The target is a carboxypeptidase regulatory-like domain-containing protein from Hydrogenophaga.

Target sequence: MPPFLSRPAARWAPVLLTGALAWPGLSSAHSLLLVCQPAADNMVQCKGEFSDGSDAAGMAVSVKAYDERVLAKGTLGGDSTWRFHPPEGEYFVRLEDGGEHSVEVDHTDVKP

Starting nanobody (VHH) binder, numbered sequentially along the chain: QWQLVESGGGLVQAGGSLRLSCTASGFTGTINRMGWYRQTAGNEREWVAFILSGGTTYYADSVKGRFTISRDNAKNTVYLQMNSLKPEDTAVYYCAAYVRYRGISVRYWGQGTPVTVSS

Modelled complex:
Amino acid sequence: MPPFLSRPAARWAPVLLTGALAWPGLSSAHSLLLVCQPAADNMVQCKGEFSDGSDAAGMAVSVKAYDERVLAKGTLGGDSTWRFHPPEGEYFVRLEDGGEHSVEVDHTDVKP
Amino acid sequence: QWQLVESGGGLVQAGGSLRLSCTASGFTGTINRMGWYRQTAGNEREWVAFILSGGTTYYADSVKGRFTISRDNAKNTVYLQMNSLKPEDTAVYYCAAYVRYRGISVRYWGQGTPVTVSS
């Protein structure tokens, strides 16, 4: 069957794909970012994002002791934030994509 | 460019010992924690031990009393002394470094060094 010739402009892709040979051959090198700050009611609020500005909503986030015990866990909300009550003692917050990428904020780096 | 170079893996009989080394170089930022994970085929990497820059150590329950992590700060090298090895310790062992820059620590992996413990 020939293509729908009344709209033969369906060939956009071939011509634009010549321009797509100029598409960067690299995946954007994007880094996962995490910032945690004190919030109201003795909470800590963390926000995640990628360095290219894409959001990290739904990504796994956890509060851990240094021996890897999970003290709290959740997912970033639609605004790419998550709040928790900080545990007593030492901890870190980990944000990860389920693959090789993981970033952490130590409790000593929770700053206004 | 950064590197994490592991060494010391190999084949050993149950009850034996191995010492793994991991040397870190070329990182921008401060290494605030180094340690070891291990992985068997088809499974997620399992945490084994950490050492903080201040020298505090932590161990997974499965290795407490048998494994010792230590650090030579002058060489940016961590060691894992593995004693009383069991067949269950068979895995690829990965060095991990957590490098802090501007309040974020990013985890970096070595290439892995295989350890096989035969019965």

All structures and shifts in binding described here are computational predictions, unconfirmed by measurement.

The first variant, L52Y in the binder's CDR2, is predicted to strengthen binding greatly. Leucine already rests against the target's Y66, and tyrosine keeps that partner. The gain may come from a better match of surfaces, since a broad, flat ring can cover more of another aromatic residue than a branched leucine can. L52Y is carried forward into the parent sequence, the running best on which each new variant is built and judged.

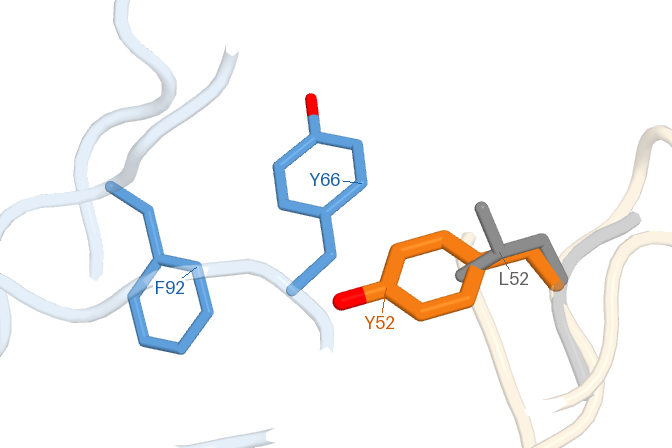
L52Y with the old binder laid onto the new pose, showing the old side chain in gray, the new one in orange and target residues Y66 and F92 in blue. Dashes in these pictures mark polar contacts in a single prediction; the description keeps to bonds found in a majority of the models.

V106I, in CDR3, leaves predicted binding about the same. Valine only grazes the target's strand residues S102 and V103, and isoleucine, one carbon larger, does no more. Next door, the binder's R107 loses its backbone hydrogen bond to target S102, at no evident net cost. The parent sequence keeps valine.

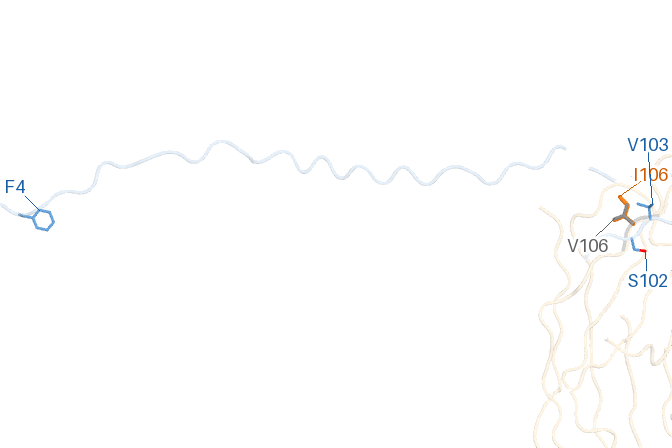
V106I beside target residues F4, S102 and V103.

With Y101Q, also in CDR3, binding is predicted to hold steady. Neither the tyrosine nor the glutamine makes a lasting contact with the target, which probably explains why an aromatic ring can give way to a flexible amide with so little effect. The change is not kept.

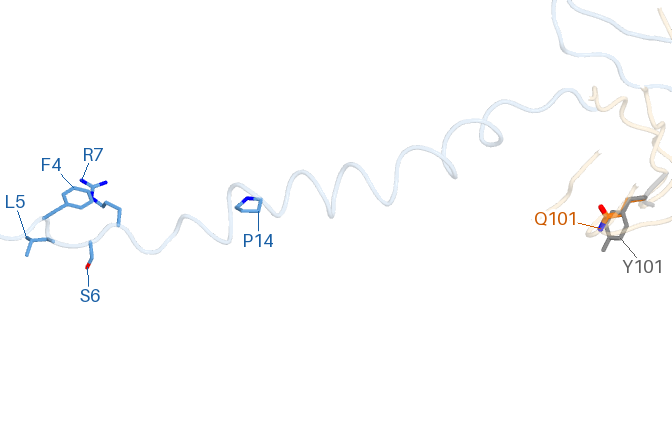
Y101Q shown with F4, L5, S6, R7 and P14 of the target.

The CDR3 change R100K makes no appreciable difference to predicted binding. Arginine forms a salt bridge with D109 in a target loop, and lysine forms it too. This pairing seems to be satisfied by a positive charge on a long side chain, without needing arginine's forked tip. R100 stays in the parent sequence.

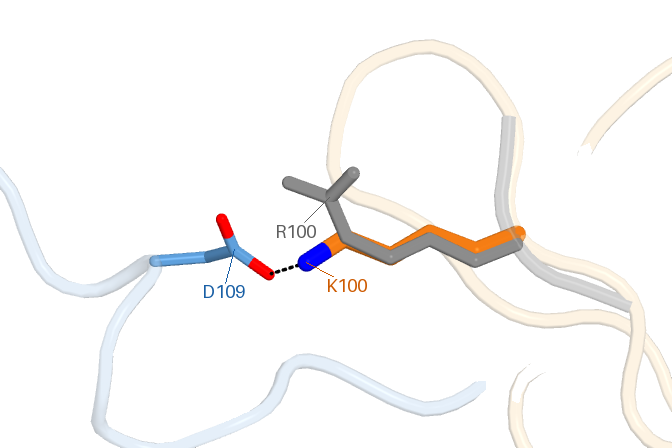
R100K and the target's D109.

Y101R puts a positive charge into CDR3 and is predicted neither to strengthen nor to weaken binding. Like tyrosine and glutamine here, arginine finds no steady partner on the target. Three quite different side chains give a similar result, suggesting that this position contributes little to the interface. Tyrosine remains.

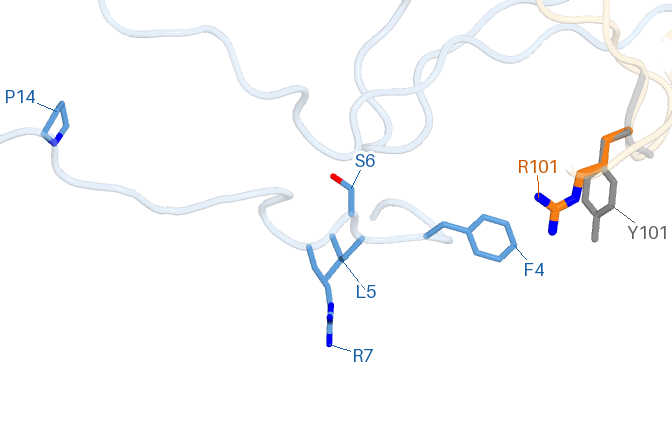
Y101R with target residues F4, L5, S6, R7 and P14.

Near the end of CDR3, R107L leaves predicted binding roughly level. Leucine preserves both the backbone hydrogen bond and the close contact with target S102, while removing a positive charge from beside the target's R94. The pose shifts: the binder's Y98 gains hydrogen bonds to target S102 and E104, and its V106 settles against target V103. These apparently helpful contacts bring no net gain, so the parent sequence keeps arginine.

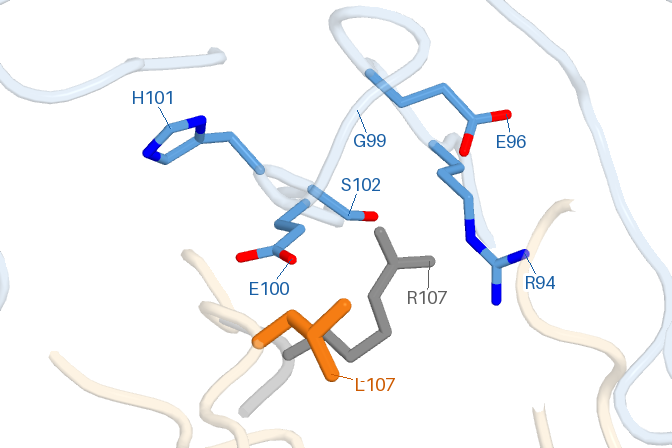
R107L among target residues R94, E96, G99, E100, H101 and S102.

At the same position, R107Y is predicted to weaken binding sharply. Arginine lies against target S102 and bonds to its backbone, but the tyrosine variant cannot be placed reliably on the target, so its contacts are unknown. Since leucine is tolerated, loss of charge alone is an unlikely cause. A wide, rigid ring may simply fit poorly here. The change is dropped.

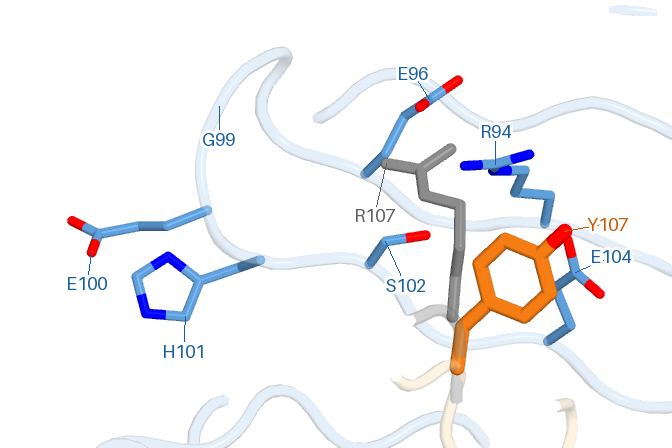
R107Y with target residues including R94, E96, S102 and E104.

I104Q, in CDR3, has little effect on predicted binding. Isoleucine sits against the target's hydrophobic L33 and V103. Glutamine maintains those contacts and adds hydrogen bonds to the backbone of target L32 and L34. An amide must give up bonds to water to make bonds at an interface, which may be why the exchange comes out even. Isoleucine is retained.

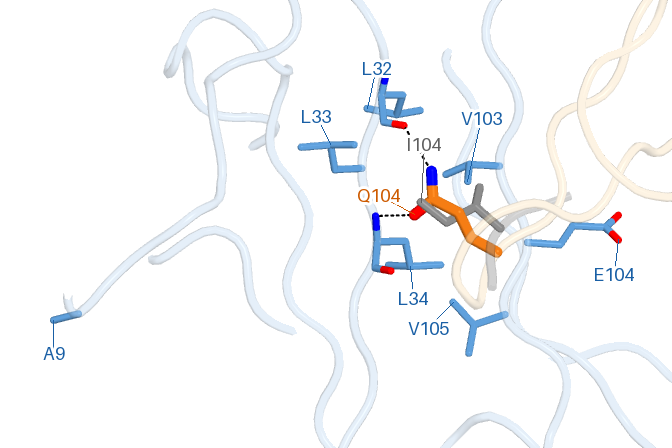
I104Q alongside target residues including L32, L33, L34 and V103.

Over in CDR1, T28V is predicted to leave binding essentially unchanged. It replaces a hydroxyl with a methyl on a side chain of similar shape, and neither residue touches the target consistently. The pose moves, but without any clear benefit, and threonine stays.

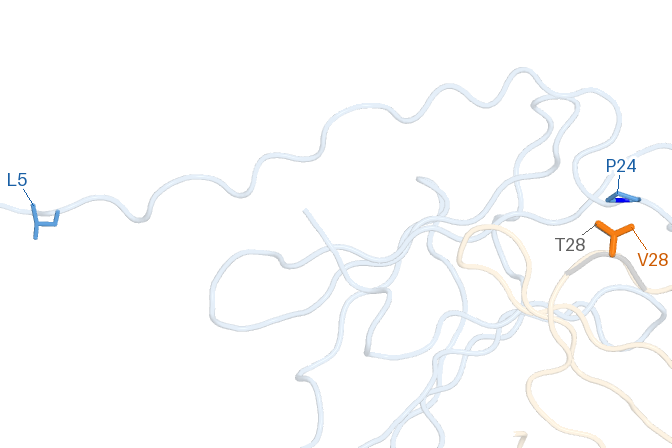
T28V shown with the target's L5 and P24.

R33Y, another CDR1 change, is predicted to weaken binding by a wide margin. In the parent sequence, R33 forms salt bridges with the target's E68 and E104 and leans on its F92, although the target's positive R94 is also close. Neutral tyrosine cannot make those salt bridges, a plausible reason for the loss, though the variant yields no dependable pose in which to check it. Arginine is kept.

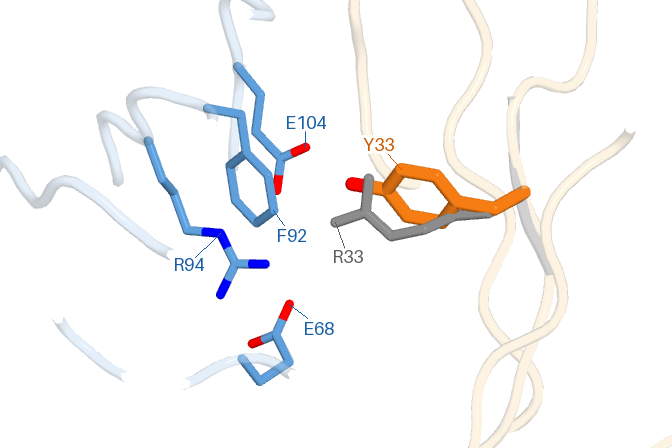
R33Y with the variant laid onto the earlier design's pose, showing target residues E68, F92, R94 and E104.

Back in CDR3, G103R is predicted to strengthen binding. Glycine, having no side chain, only brushes the target's E104, V105 and D109. Arginine lies against D109 and K111 in a target loop. The added surface, perhaps helped by attraction to the acidic D109, appears to outweigh sitting near the like charge of K111. G103R joins L52Y in the parent sequence.

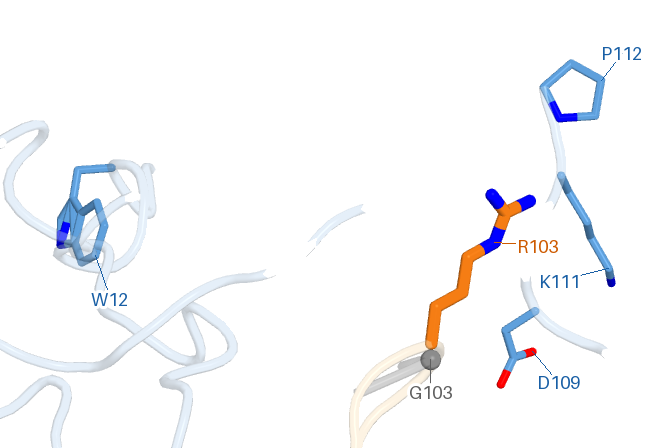
G103R with W12, D109, K111 and P112 of the target.

For Y58T in CDR2, the prediction is much weaker binding. Tyrosine presses against the target's loop residues Y66 and D67, whereas the short threonine hardly reaches either. Both side chains carry a hydroxyl, so the ring's reach and surface are probably what matter. Y58 remains in place.

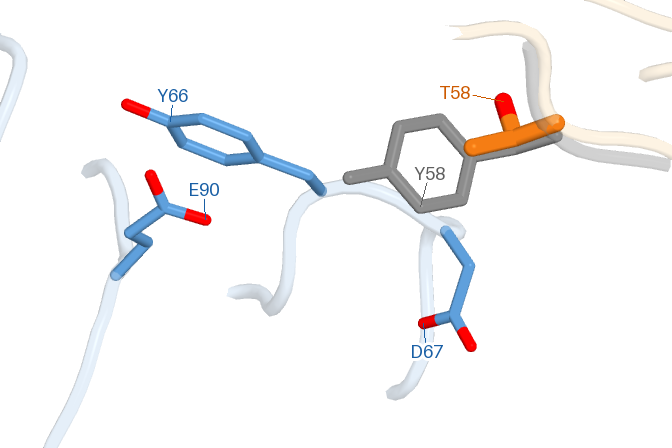
Y58T and target residues Y66, D67 and E90.

R107H, in CDR3, is predicted to weaken binding. In the current parent sequence, R107 makes a salt bridge with target E96. Histidine, shorter and mostly uncharged, loses that bridge while keeping the backbone hydrogen bond and contact with target S102. The lost bridge may contribute, but neutral leucine is tolerated in the earlier parent sequence, where the bridge is absent. One reading that fits all three replacements is that this position accommodates flexible chains better than rings. Arginine stays.

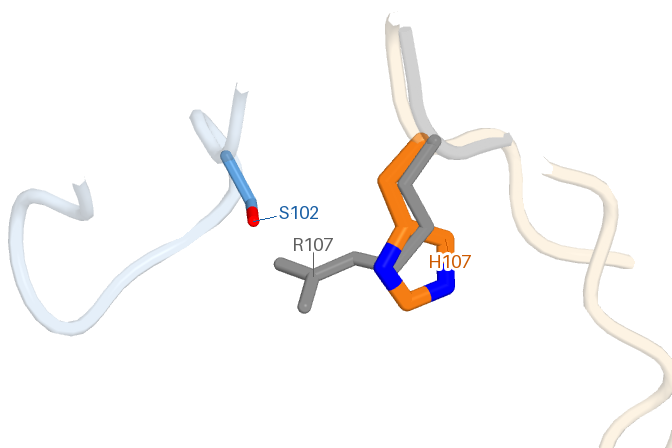
R107H next to target S102, with the old binder laid onto the new pose.

Swapping in an aromatic ring with R103F, also in CDR3, is predicted to weaken binding. Arginine's close contacts with target D109 and K111 give way to glancing ones with E104, V105 and D109, much like those of glycine. Bulk alone therefore seems insufficient, and a long, flexible, polar side chain probably suits this charged loop better. The parent sequence holds on to R103.

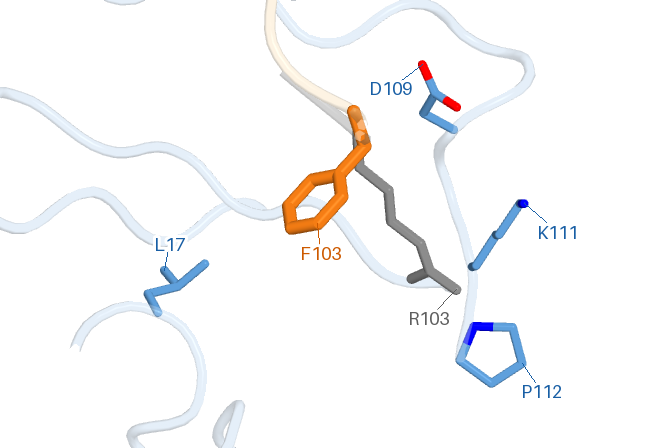
R103F with target residues L17, D109, K111 and P112.

Y98T, near the start of CDR3, gives about the same predicted binding. Tyrosine hydrogen-bonds to target R94 and rests on E104, while threonine loses the bond and only skims E104. As the pose shifts, binder S105 moves against target E104, and binder I104 loses contact with target L34. The binder's R33 gives up its salt bridge to target E68 but also escapes the like charge of target R94. These gains and losses may offset one another, and the change is not adopted.

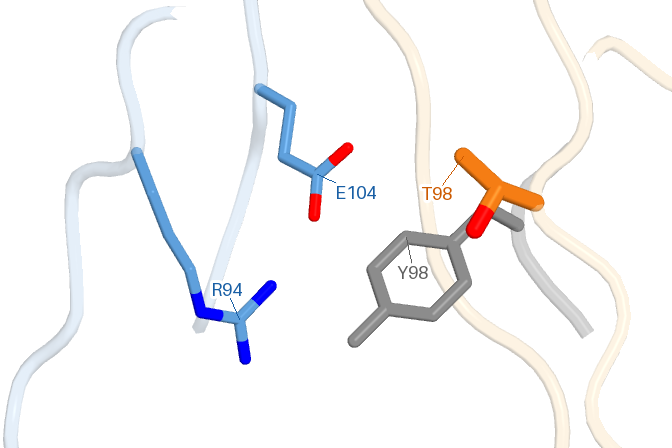
Y98T beside the target's R94 and E104.

S105I, in CDR3, is predicted to strengthen binding. Serine and isoleucine make the same backbone-to-backbone hydrogen bond with target E104, and the binder's neighboring I104 loses its contacts with target L33 and L34, so the contacts do not explain the gain. One possibility is that isoleucine, which branches close to the backbone and favors an extended shape, steadies CDR3 for pairing with the target's strand. The change is carried forward.

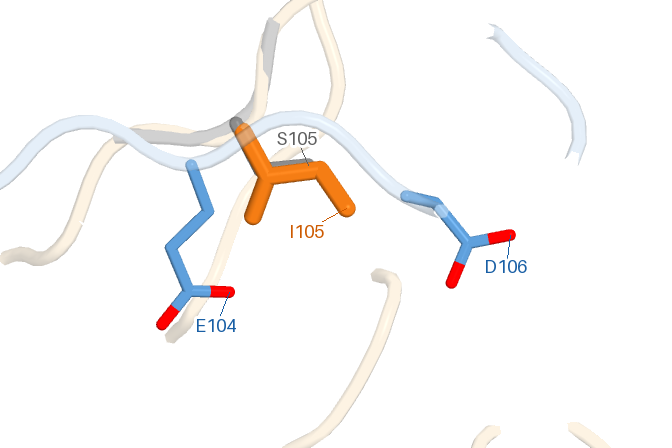
S105I with target residues E104 and D106.

The best design overall is L52Y+G103R+S105I. It is predicted to bind far more strongly than the starting nanobody, and its interface is modelled with confidence.

Final sequence: QWQLVESGGGLVQAGGSLRLSCTASGFTGTINRMGWYRQTAGNEREWVAFIYSGGTTYYADSVKGRFTISRDNAKNTVYLQMNSLKPEDTAVYYCAAYVRYRRIIVRYWGQGTPVTVSS

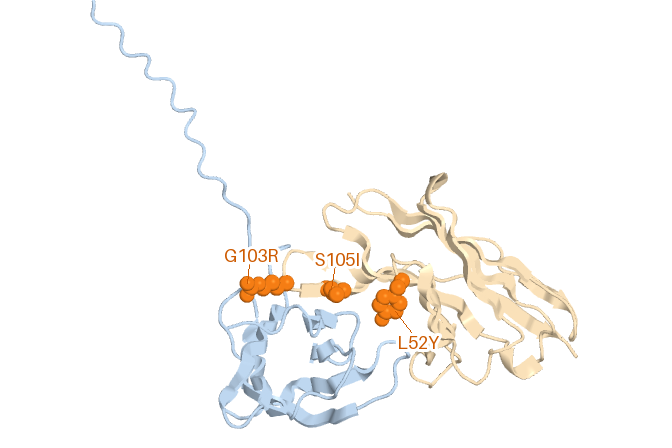
The whole final complex, with the target in pale blue, the binder in pale orange and the side chains of L52Y+G103R+S105I as orange spheres.

Against this target, the predictions favor aromatic side chains around the loop formed by its Y66, D67 and E68. Tyrosine is strongly preferred over leucine at binder position 52 and over threonine at 58. Both rings meet target Y66, and in the final model Y52 also hydrogen-bonds to that residue's backbone. The binder's W47 and F50 complete the patch, though no variant tests them.

The predictions also favor positive side chains facing the target's acidic residues. Binder R33 bridges target E68 and E104, and either arginine or lysine at binder position 100 pairs with target D109. Arginine does better than glycine or phenylalanine at binder position 103, and the binder's R107 reaches target E96.

Along the target's strand from S102 to E104, the favored binder makes backbone hydrogen bonds through its positions 105 and 107, with isoleucine preferred over serine at 105. The changes tried at binder positions 28, 98, 101, 104 and 106 make little predicted difference, even when they add hydrogen bonds. The changes to avoid, on these predictions, are trimming the binder's Y58 to threonine and putting aromatic rings in place of its arginines at 33, 103 or 107.